Designing a minibinder against an ArsR/SmtB family metalloregulator

How can a small protein cover a surface that mixes greasy side chains with charges of both signs? Nonpolar groups favor burial, whereas charged groups give up water at a cost unless they find a partner. This is the problem posed by a largely helical site on our target, a metalloregulator of the ArsR/SmtB transcription factor family.

Target sequence: MRIFDILGDPVRRRILELLGTREMSAGELVEAIRGEFGISQPAVSQHLRVLREGGLSVVRAEAQRRLYTLRAEPLAEIEAWLAGFHTKPAKASDKKLRKEAKHGKKRKKHKAALAHLPKVPKRRKSKS

Starting binder, 63 residues: MLRISRKGFKRLRRRHGGPQGEVLDWLYRQANSRPESSFSPVELLLARALREAVEEEEEEEEN

Predicted complex (target, then binder):
């Protein structure tokens, strides 16, 4: 929920795109964003603070520079939100649970092949 | 290239406005603008999750 407030802003989305390619110094981020969006340096710094406080970046000192790196953990909320469109038990599981309590029955199991697409067979089935 | 159905995406997008819709547009544009080999692991995870959600949307529509 909070992640969508942070990323509803196009400047913050653009900062994440830049950090997704490599780590960058504060100066590099300010120059890129100020040139692209025409906002002030303090405004860019405010966006960086929002992202850091939201857990989407960390900063480390290197020599006389501060380097920002993307932290992807909060983006898991977006992935979970997308996955929830079909993992809600009230809906997606109905079709699979037609076979009574699946553990009471052992197995009629040809389902090993098909039942494992949505979730269990998260192996990279495809080699790509 | 990660392929995400435009019709399915428009249907999903219609269900979600505001900041959620902005994020959906952003993810769709990212998935369609670059080859998969250029994605970070998180970008790839999100793009694949979006494709699955869009594919589920299309399957419901076909029936």
């Amino acid at each position: 929920m909070r992640i969508f407030d942070i990323l509803g802003d196009p400047v913050r989305r653009r900062i994440l795109e830049l950090l997704g390619t490599r780590e960058m110094s504060a100066g590099e981020l300010v120059e890129a964003i100020r040139g692209e969006f025409g906002i002030s340096q303090p405004a860019v710094s405010q966006h960086l603070r929002v992202l850091r406080e939201g857990g989407l970046s960390v900063v480390r000192a290197e020599a006389q520079r501060r380097l920002y790196t993307l932290r992807a953990e909060p983006l898991a909320e977006i992935e979970a939100w997308l996955a929830g469109f079909h993992t809600k038990p009230a809906k997606a599981s109905d079709k699979k649970l037609r076979k009574e309590a699946k553990h009471g029955k052992k197995r009629k199991k040809h389902k090993a092949a098909l039942a494992h697409l949505p979730k269990v067979p998260k192996r990279r089935k495809s080699k790509s | 290239m990660l392929r995400i159905s435009r019709k399915g995406f428009k249907r999903l997008r219609r269900r979600h406005g505001g900041p959620q819709g902005e994020v959906l547009d952003w993810l769709y544009r990212q998935a369609n603008s670059r080859p998969e080999s250029s994605f970070s692991p998180v970008e790839l995870l999100l793009a694949r999750a979006l494709r699955e959600a869009v594919e589920e949307e299309e399957e419901e529509e076909e029936n």

All structures and outcomes here are computed predictions rather than measurements.

Initially, the binder's second helix lies against target Phe4, Leu7, Ile78 and Trp81, and reaches the target's charged Arg13 and Glu17. Its third helix follows the target from Ala72 to His86, while its first touches target Phe85. Edits always refer to the binder, and each variant is made from the best design so far.

1. Scoring of p.Glu22Gln/p.Ala49Asn/p.Leu50Ile places its predicted binding below the starting design. In helix 2, Glu22 forms a salt bridge with target Arg13, which neutral Gln22 only grazes. In helix 3, Asn49 adds a hydrogen bond to target Glu79, but Ile50 loses most of leucine's packing against target Leu82, and the binder shifts. The new bond apparently cannot repay these losses.

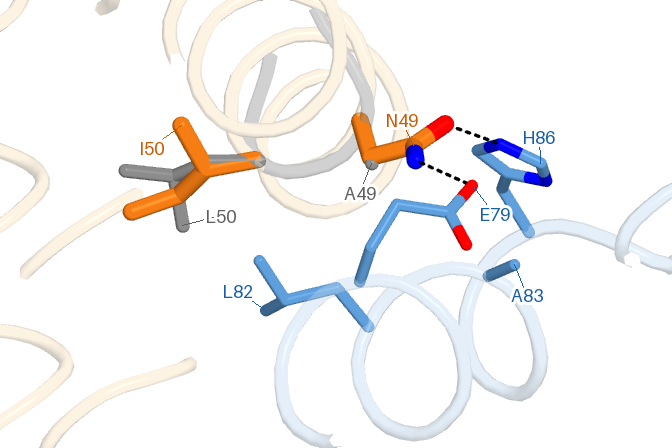
Edits p.Ala49Asn/p.Leu50Ile near target Glu79 and Leu82, with old side chains gray, new ones orange and target residues blue. In every panel, a dashed line is a polar contact in that particular model; only those that persist from model to model count as bonds in the text.

2. For the binder carrying p.Val23Ala/p.Ala49Gln/p.Glu56Gln, predicted association is strongly disfavored relative to the start. No reliable complex emerges, so only the old contacts can guide us. Val23 sits against target Phe4, Leu7 and Ile78, and alanine probably underfills that nonpolar patch. The other edits, facing target Leu82 and His86, may also contribute.

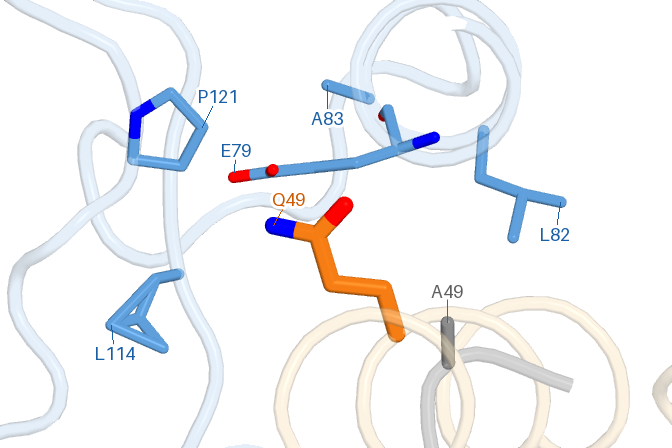
Edit p.Ala49Gln with target Glu79, Leu82 and Ala83.

3. Our model suggests that p.Lys7Arg/p.Glu43Leu enhances recognition of the target. Position 7, in helix 1, has no lasting contact before or after. Leu43, in helix 3, now brushes target Glu17, and the binder resettles so that its loop residue Ser40 meets target Gly20. Removing a negative charge near a target glutamate may help, although neither edit is tested alone. Both are carried forward.

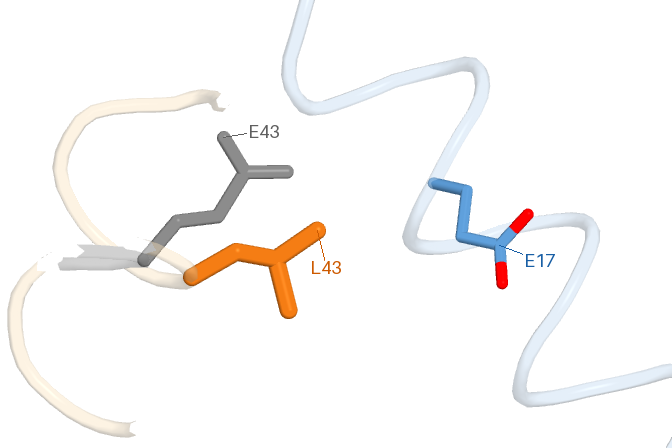
Edit p.Glu43Leu with target Glu17.

4. The p.Leu12Ala/p.Glu22Asp variant is expected to bind much more weakly than the best design so far. Ala12 still meets target Phe85, but offers less surface than leucine. Asp22 keeps its charge yet, being one methylene shorter, hardly reaches target Arg13. The binder moves, and its Val23 leaves target Ile78. Reach may therefore matter as well as charge.

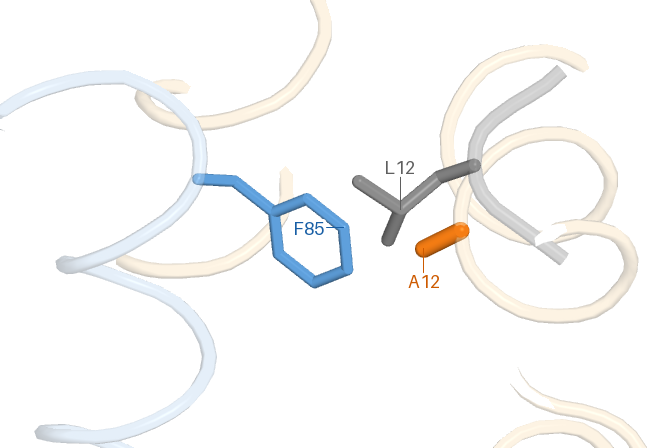
Edit p.Leu12Ala with target Phe85.

5. The model suggests that p.Leu46Arg/p.Ala53Leu leaves affinity lower than before. In helix 3, Arg46 retains leucine's contacts with target Leu75, Ile78 and Glu79, adding a hydrogen bond to the Leu75 backbone and a salt bridge to Glu79. Leu53 stays on target Phe85. In the shifted complex, binder Glu56 gains a hydrogen bond to target His86, while binder Ala49 leaves target Leu82. Extra polar bonds may not offset disturbed packing and the cost of dehydrating arginine.

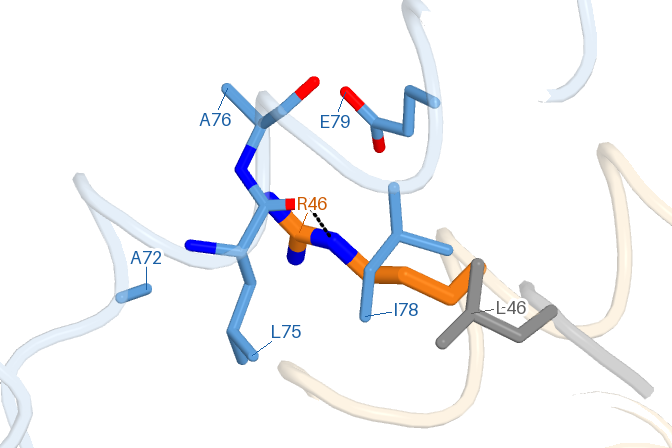
Edit p.Leu46Arg with target Leu75, Ile78 and Glu79.

6. Scoring of p.Glu22Lys/p.Leu24Ile places its predicted binding far below the best design so far. The model cannot settle on a placement. Lysine puts a positive charge where glutamate paired with target Arg13, so repulsion is plausible. Isoleucine, branched closer to the backbone, may also disturb the fit of Leu24 against target Trp81.

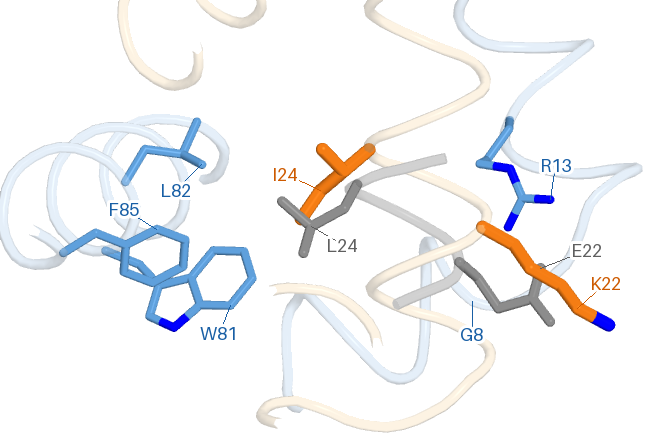
Edits p.Glu22Lys/p.Leu24Ile with target Arg13 and Trp81.

7. For the binder carrying p.Glu22Asp/p.Leu27Arg, modelled association is strongly disfavored relative to the best design so far. Its bound arrangement is uncertain. Aspartate again shortens the partner of target Arg13, while arginine replaces a helix 2 leucine that lightly touches target Leu82. A weakened salt bridge and a charge beside nonpolar surface could each be costly.

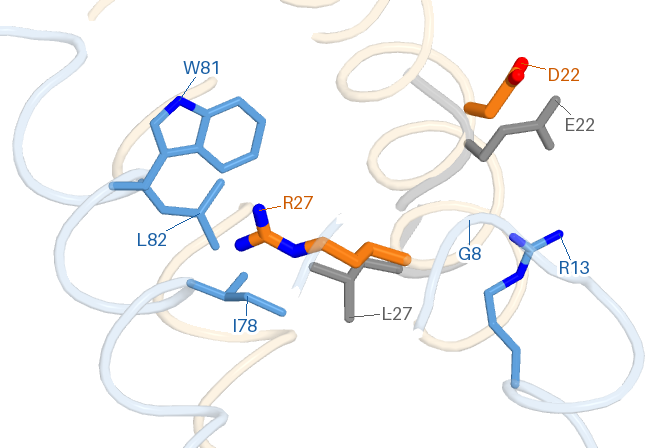
Edits p.Glu22Asp/p.Leu27Arg with target Arg13, Trp81 and Leu82.

8. Our model suggests that p.Leu12Phe/p.Ala53Pro severely hinders recognition. Both original residues rest against target Phe85, and the variant yields no dependable complex. Phenylalanine may crowd this shared contact. Proline lacks the backbone amide hydrogen used in helical hydrogen bonding, and may distort helix 3.

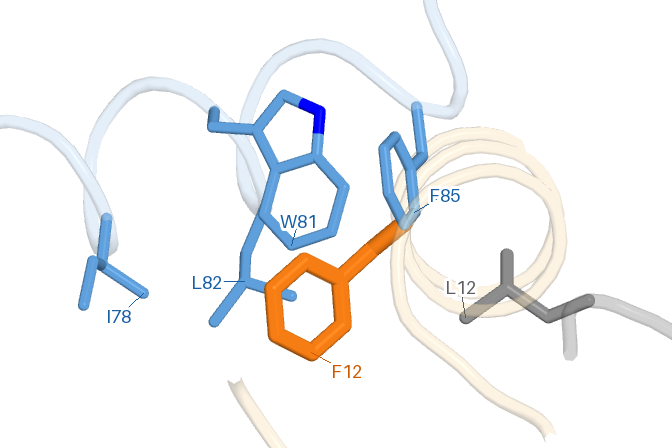
Edit p.Leu12Phe with target Trp81, Leu82 and Phe85.

9. The p.Val23Ile/p.Glu52Arg/p.Glu60Ala variant is expected to bind more strongly than the best design so far. Ile23 meets target Phe4, Leu7 and Ile78 just as valine does, and its extra carbon may fill the space better. Arg52 gives up a faint contact with target His86, and position 60 has no stable contact either way. Those two edits also make the binder more positive, so packing cannot take sole credit. All three are carried forward.

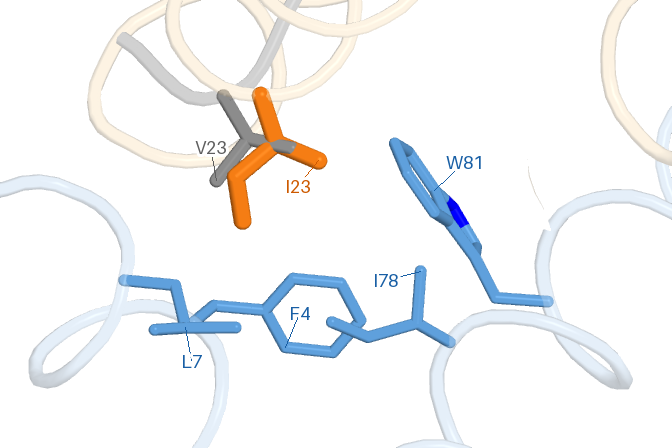
Edit p.Val23Ile with target Phe4, Leu7, Ile78 and Trp81.

10. The model suggests that p.Gln20Asp/p.Glu22Arg leaves affinity much lower than before. No trustworthy binding mode is found. Gln20, in helix 2, lies against target Phe4 and Trp81, an aromatic setting probably ill suited to a short carboxylate. Arg22 replaces the acidic partner of target Arg13 with a like charge.

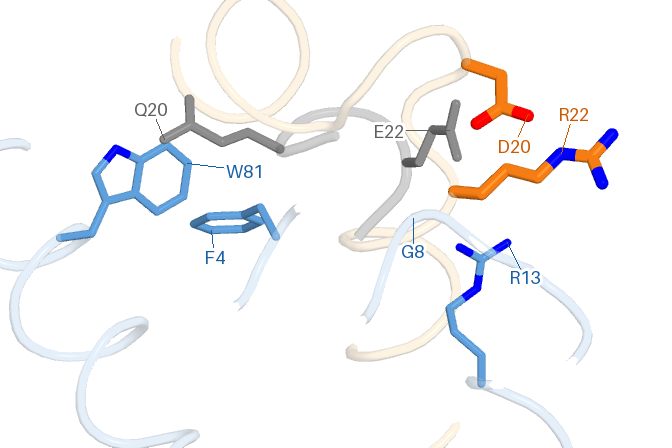
Edits p.Gln20Asp/p.Glu22Arg with target Phe4, Arg13 and Trp81.

11. Scoring of p.Leu45Phe/p.Arg52Ser/p.Glu56Asp places its predicted binding below the best design so far. In that design, Leu45 of helix 3 meets target Ala113 and Leu114, whereas Phe45 meets target Glu79 and Pro118. Ser52 skims target His86, and Asp56 keeps its contact with that histidine while adding a hydrogen bond. These contacts do not explain the decline.

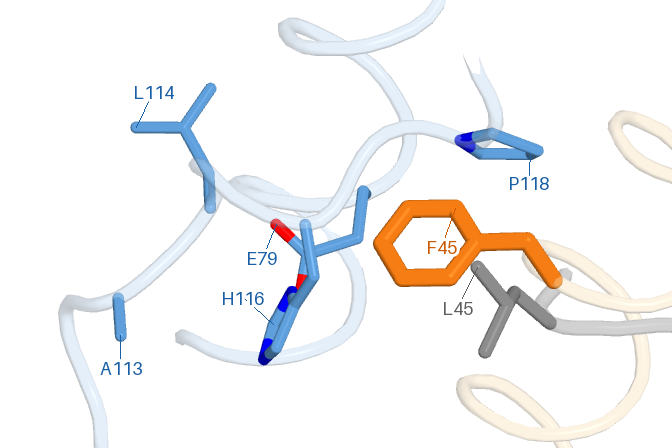
Edit p.Leu45Phe with target Glu79, Ala113, Leu114 and Pro118.

12. For the binder carrying p.Gln20Phe/p.Gln30Glu/p.Arg52Asn, computed association is strongly disfavored relative to the best design so far. Phe20 retains target Phe4 and Trp81 and adds target Met1, while position 52 stays out of contact. The likelier trouble lies further along helix 2. The Gln30 amide can donate a hydrogen bond to target Glu17, but Glu30 confronts it with another negative charge.

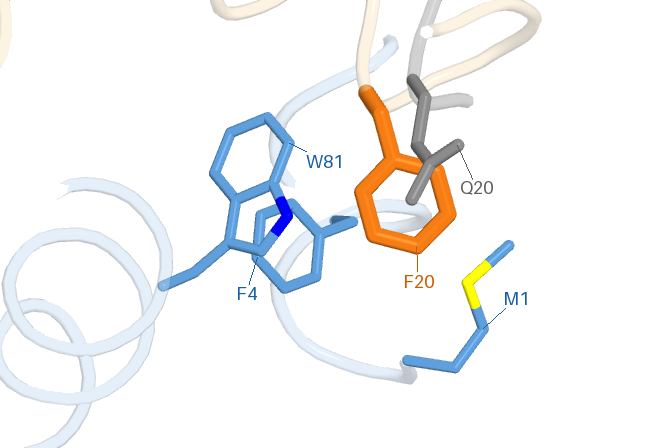
Edit p.Gln20Phe with target Met1, Phe4 and Trp81.

13. Our model suggests that p.Pro19Leu/p.Leu27Gln/p.Leu45Met greatly hinders recognition. Leu19, early in helix 2, extends proline's contact with target Phe4 to Asp5 and Gly8. Gln27 loses a light touch on target Leu82, and Met45 trades target Ala113 and Leu114 for Glu79. Binder Gln30 and Ser40 gain interactions, but binder His16, Leu43 and Leu50 part from target Trp81, Glu17 and Leu82, respectively. Lost nonpolar packing may outweigh the gains.

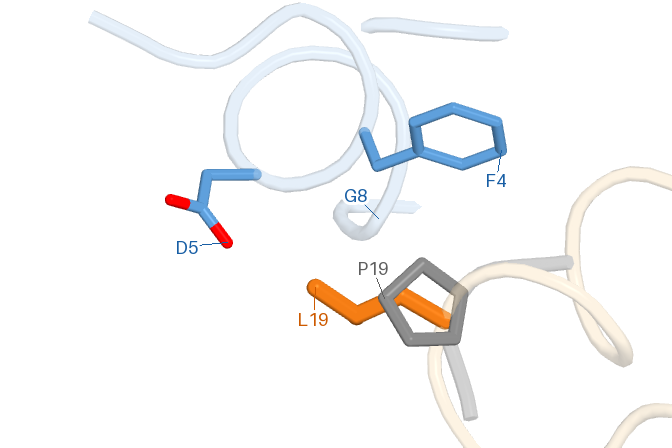
Edit p.Pro19Leu with target Phe4, Asp5 and Gly8.

14. The p.Arg15Glu/p.Glu22Tyr variant is expected to bind far more weakly than the best design so far. It cannot be positioned reliably. Arg15, in helix 1, has no persistent target contact, so suspicion falls on position 22. There, bulky neutral tyrosine replaces a glutamate that fits against target Gly8 and pairs with target Arg13.

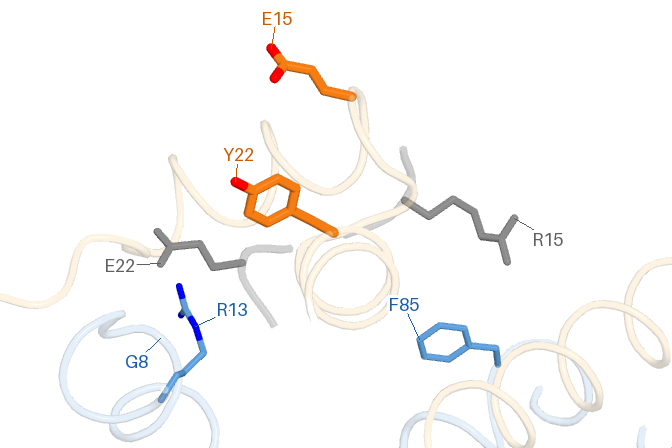
Edits p.Arg15Glu/p.Glu22Tyr with target Gly8, Arg13 and Phe85.

15. The model suggests that p.Pro41Lys/p.Ala49Val leaves affinity far lower than before. Lys41 loses proline's slight contact with target Gly20, while Val49 stays against target Leu82. The binder shifts, bringing its Phe39 onto target Leu16 and Leu70, but its Ile23, Ser40 and Leu43 leave target Ile78, Gly20 and Glu17, respectively. Added bulk at position 49 or an altered start to helix 3 could be responsible.

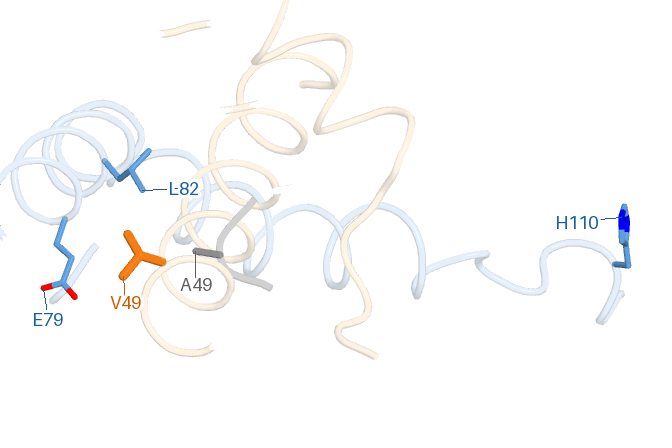
Edit p.Ala49Val with target Glu79 and Leu82.

16. Scoring of p.Val42Ala/p.Asn63Gln places its predicted binding above the best design so far. Val42, in helix 3, rests against target Leu70 and Leu75, whereas Ala42 only skims these and target Ala72. Terminal position 63 remains unengaged, and binder Leu43 loses its contact with target Glu17. The contacts offer no clear reason for the gain. Both edits are kept.

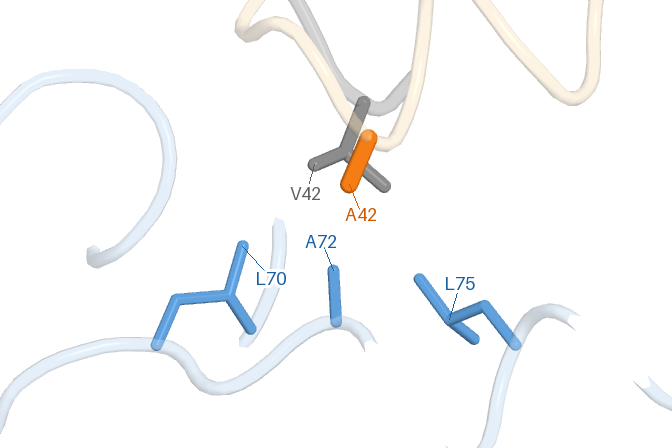
Edit p.Val42Ala with target Leu70, Ala72 and Leu75.

The overall best design is variant 16, which carries p.Lys7Arg/p.Val23Ile/p.Val42Ala/p.Glu43Leu/p.Glu52Arg/p.Glu60Ala/p.Asn63Gln. It is predicted to bind far better than the start, and its interface is modelled with confidence.

Final sequence: MLRISRRGFKRLRRRHGGPQGEILDWLYRQANSRPESSFSPALLLLARALRRAVEEEEEAEEQ

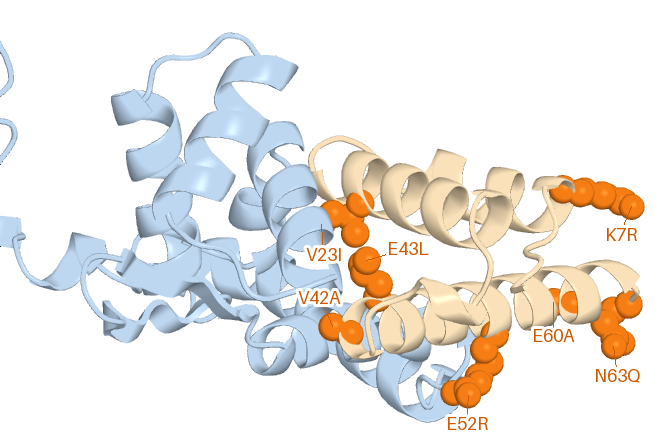
The whole final complex, with the target pale blue, the binder pale orange and side chains that differ from the start as orange spheres.

What does this target want from a binder? Because edits always come in groups, preferences at single positions are inferences. The predictions favor a nonpolar core, with binder Ile23 against target Phe4, Leu7 and Ile78. Around it, binder leucines 12, 24, 46 and 50 cover target Phe85, Trp81, Leu75 and Leu82, respectively. Binder His16, Pro19 and Gln20 further cover the target's aromatic rings, and small alanines are favored at binder positions 42, 49 and 53.

Among polar contacts, the predictions favor binder Glu22 opposite target Arg13, since every variant replacing it fares worse. They also favor neutral hydrogen bond donors, binder Gln30 and the unedited Trp26, opposite target Glu17. They argue against acids near that glutamate, new charges in the core, proline in the middle of helix 3, and extra contacts bought at the expense of existing packing.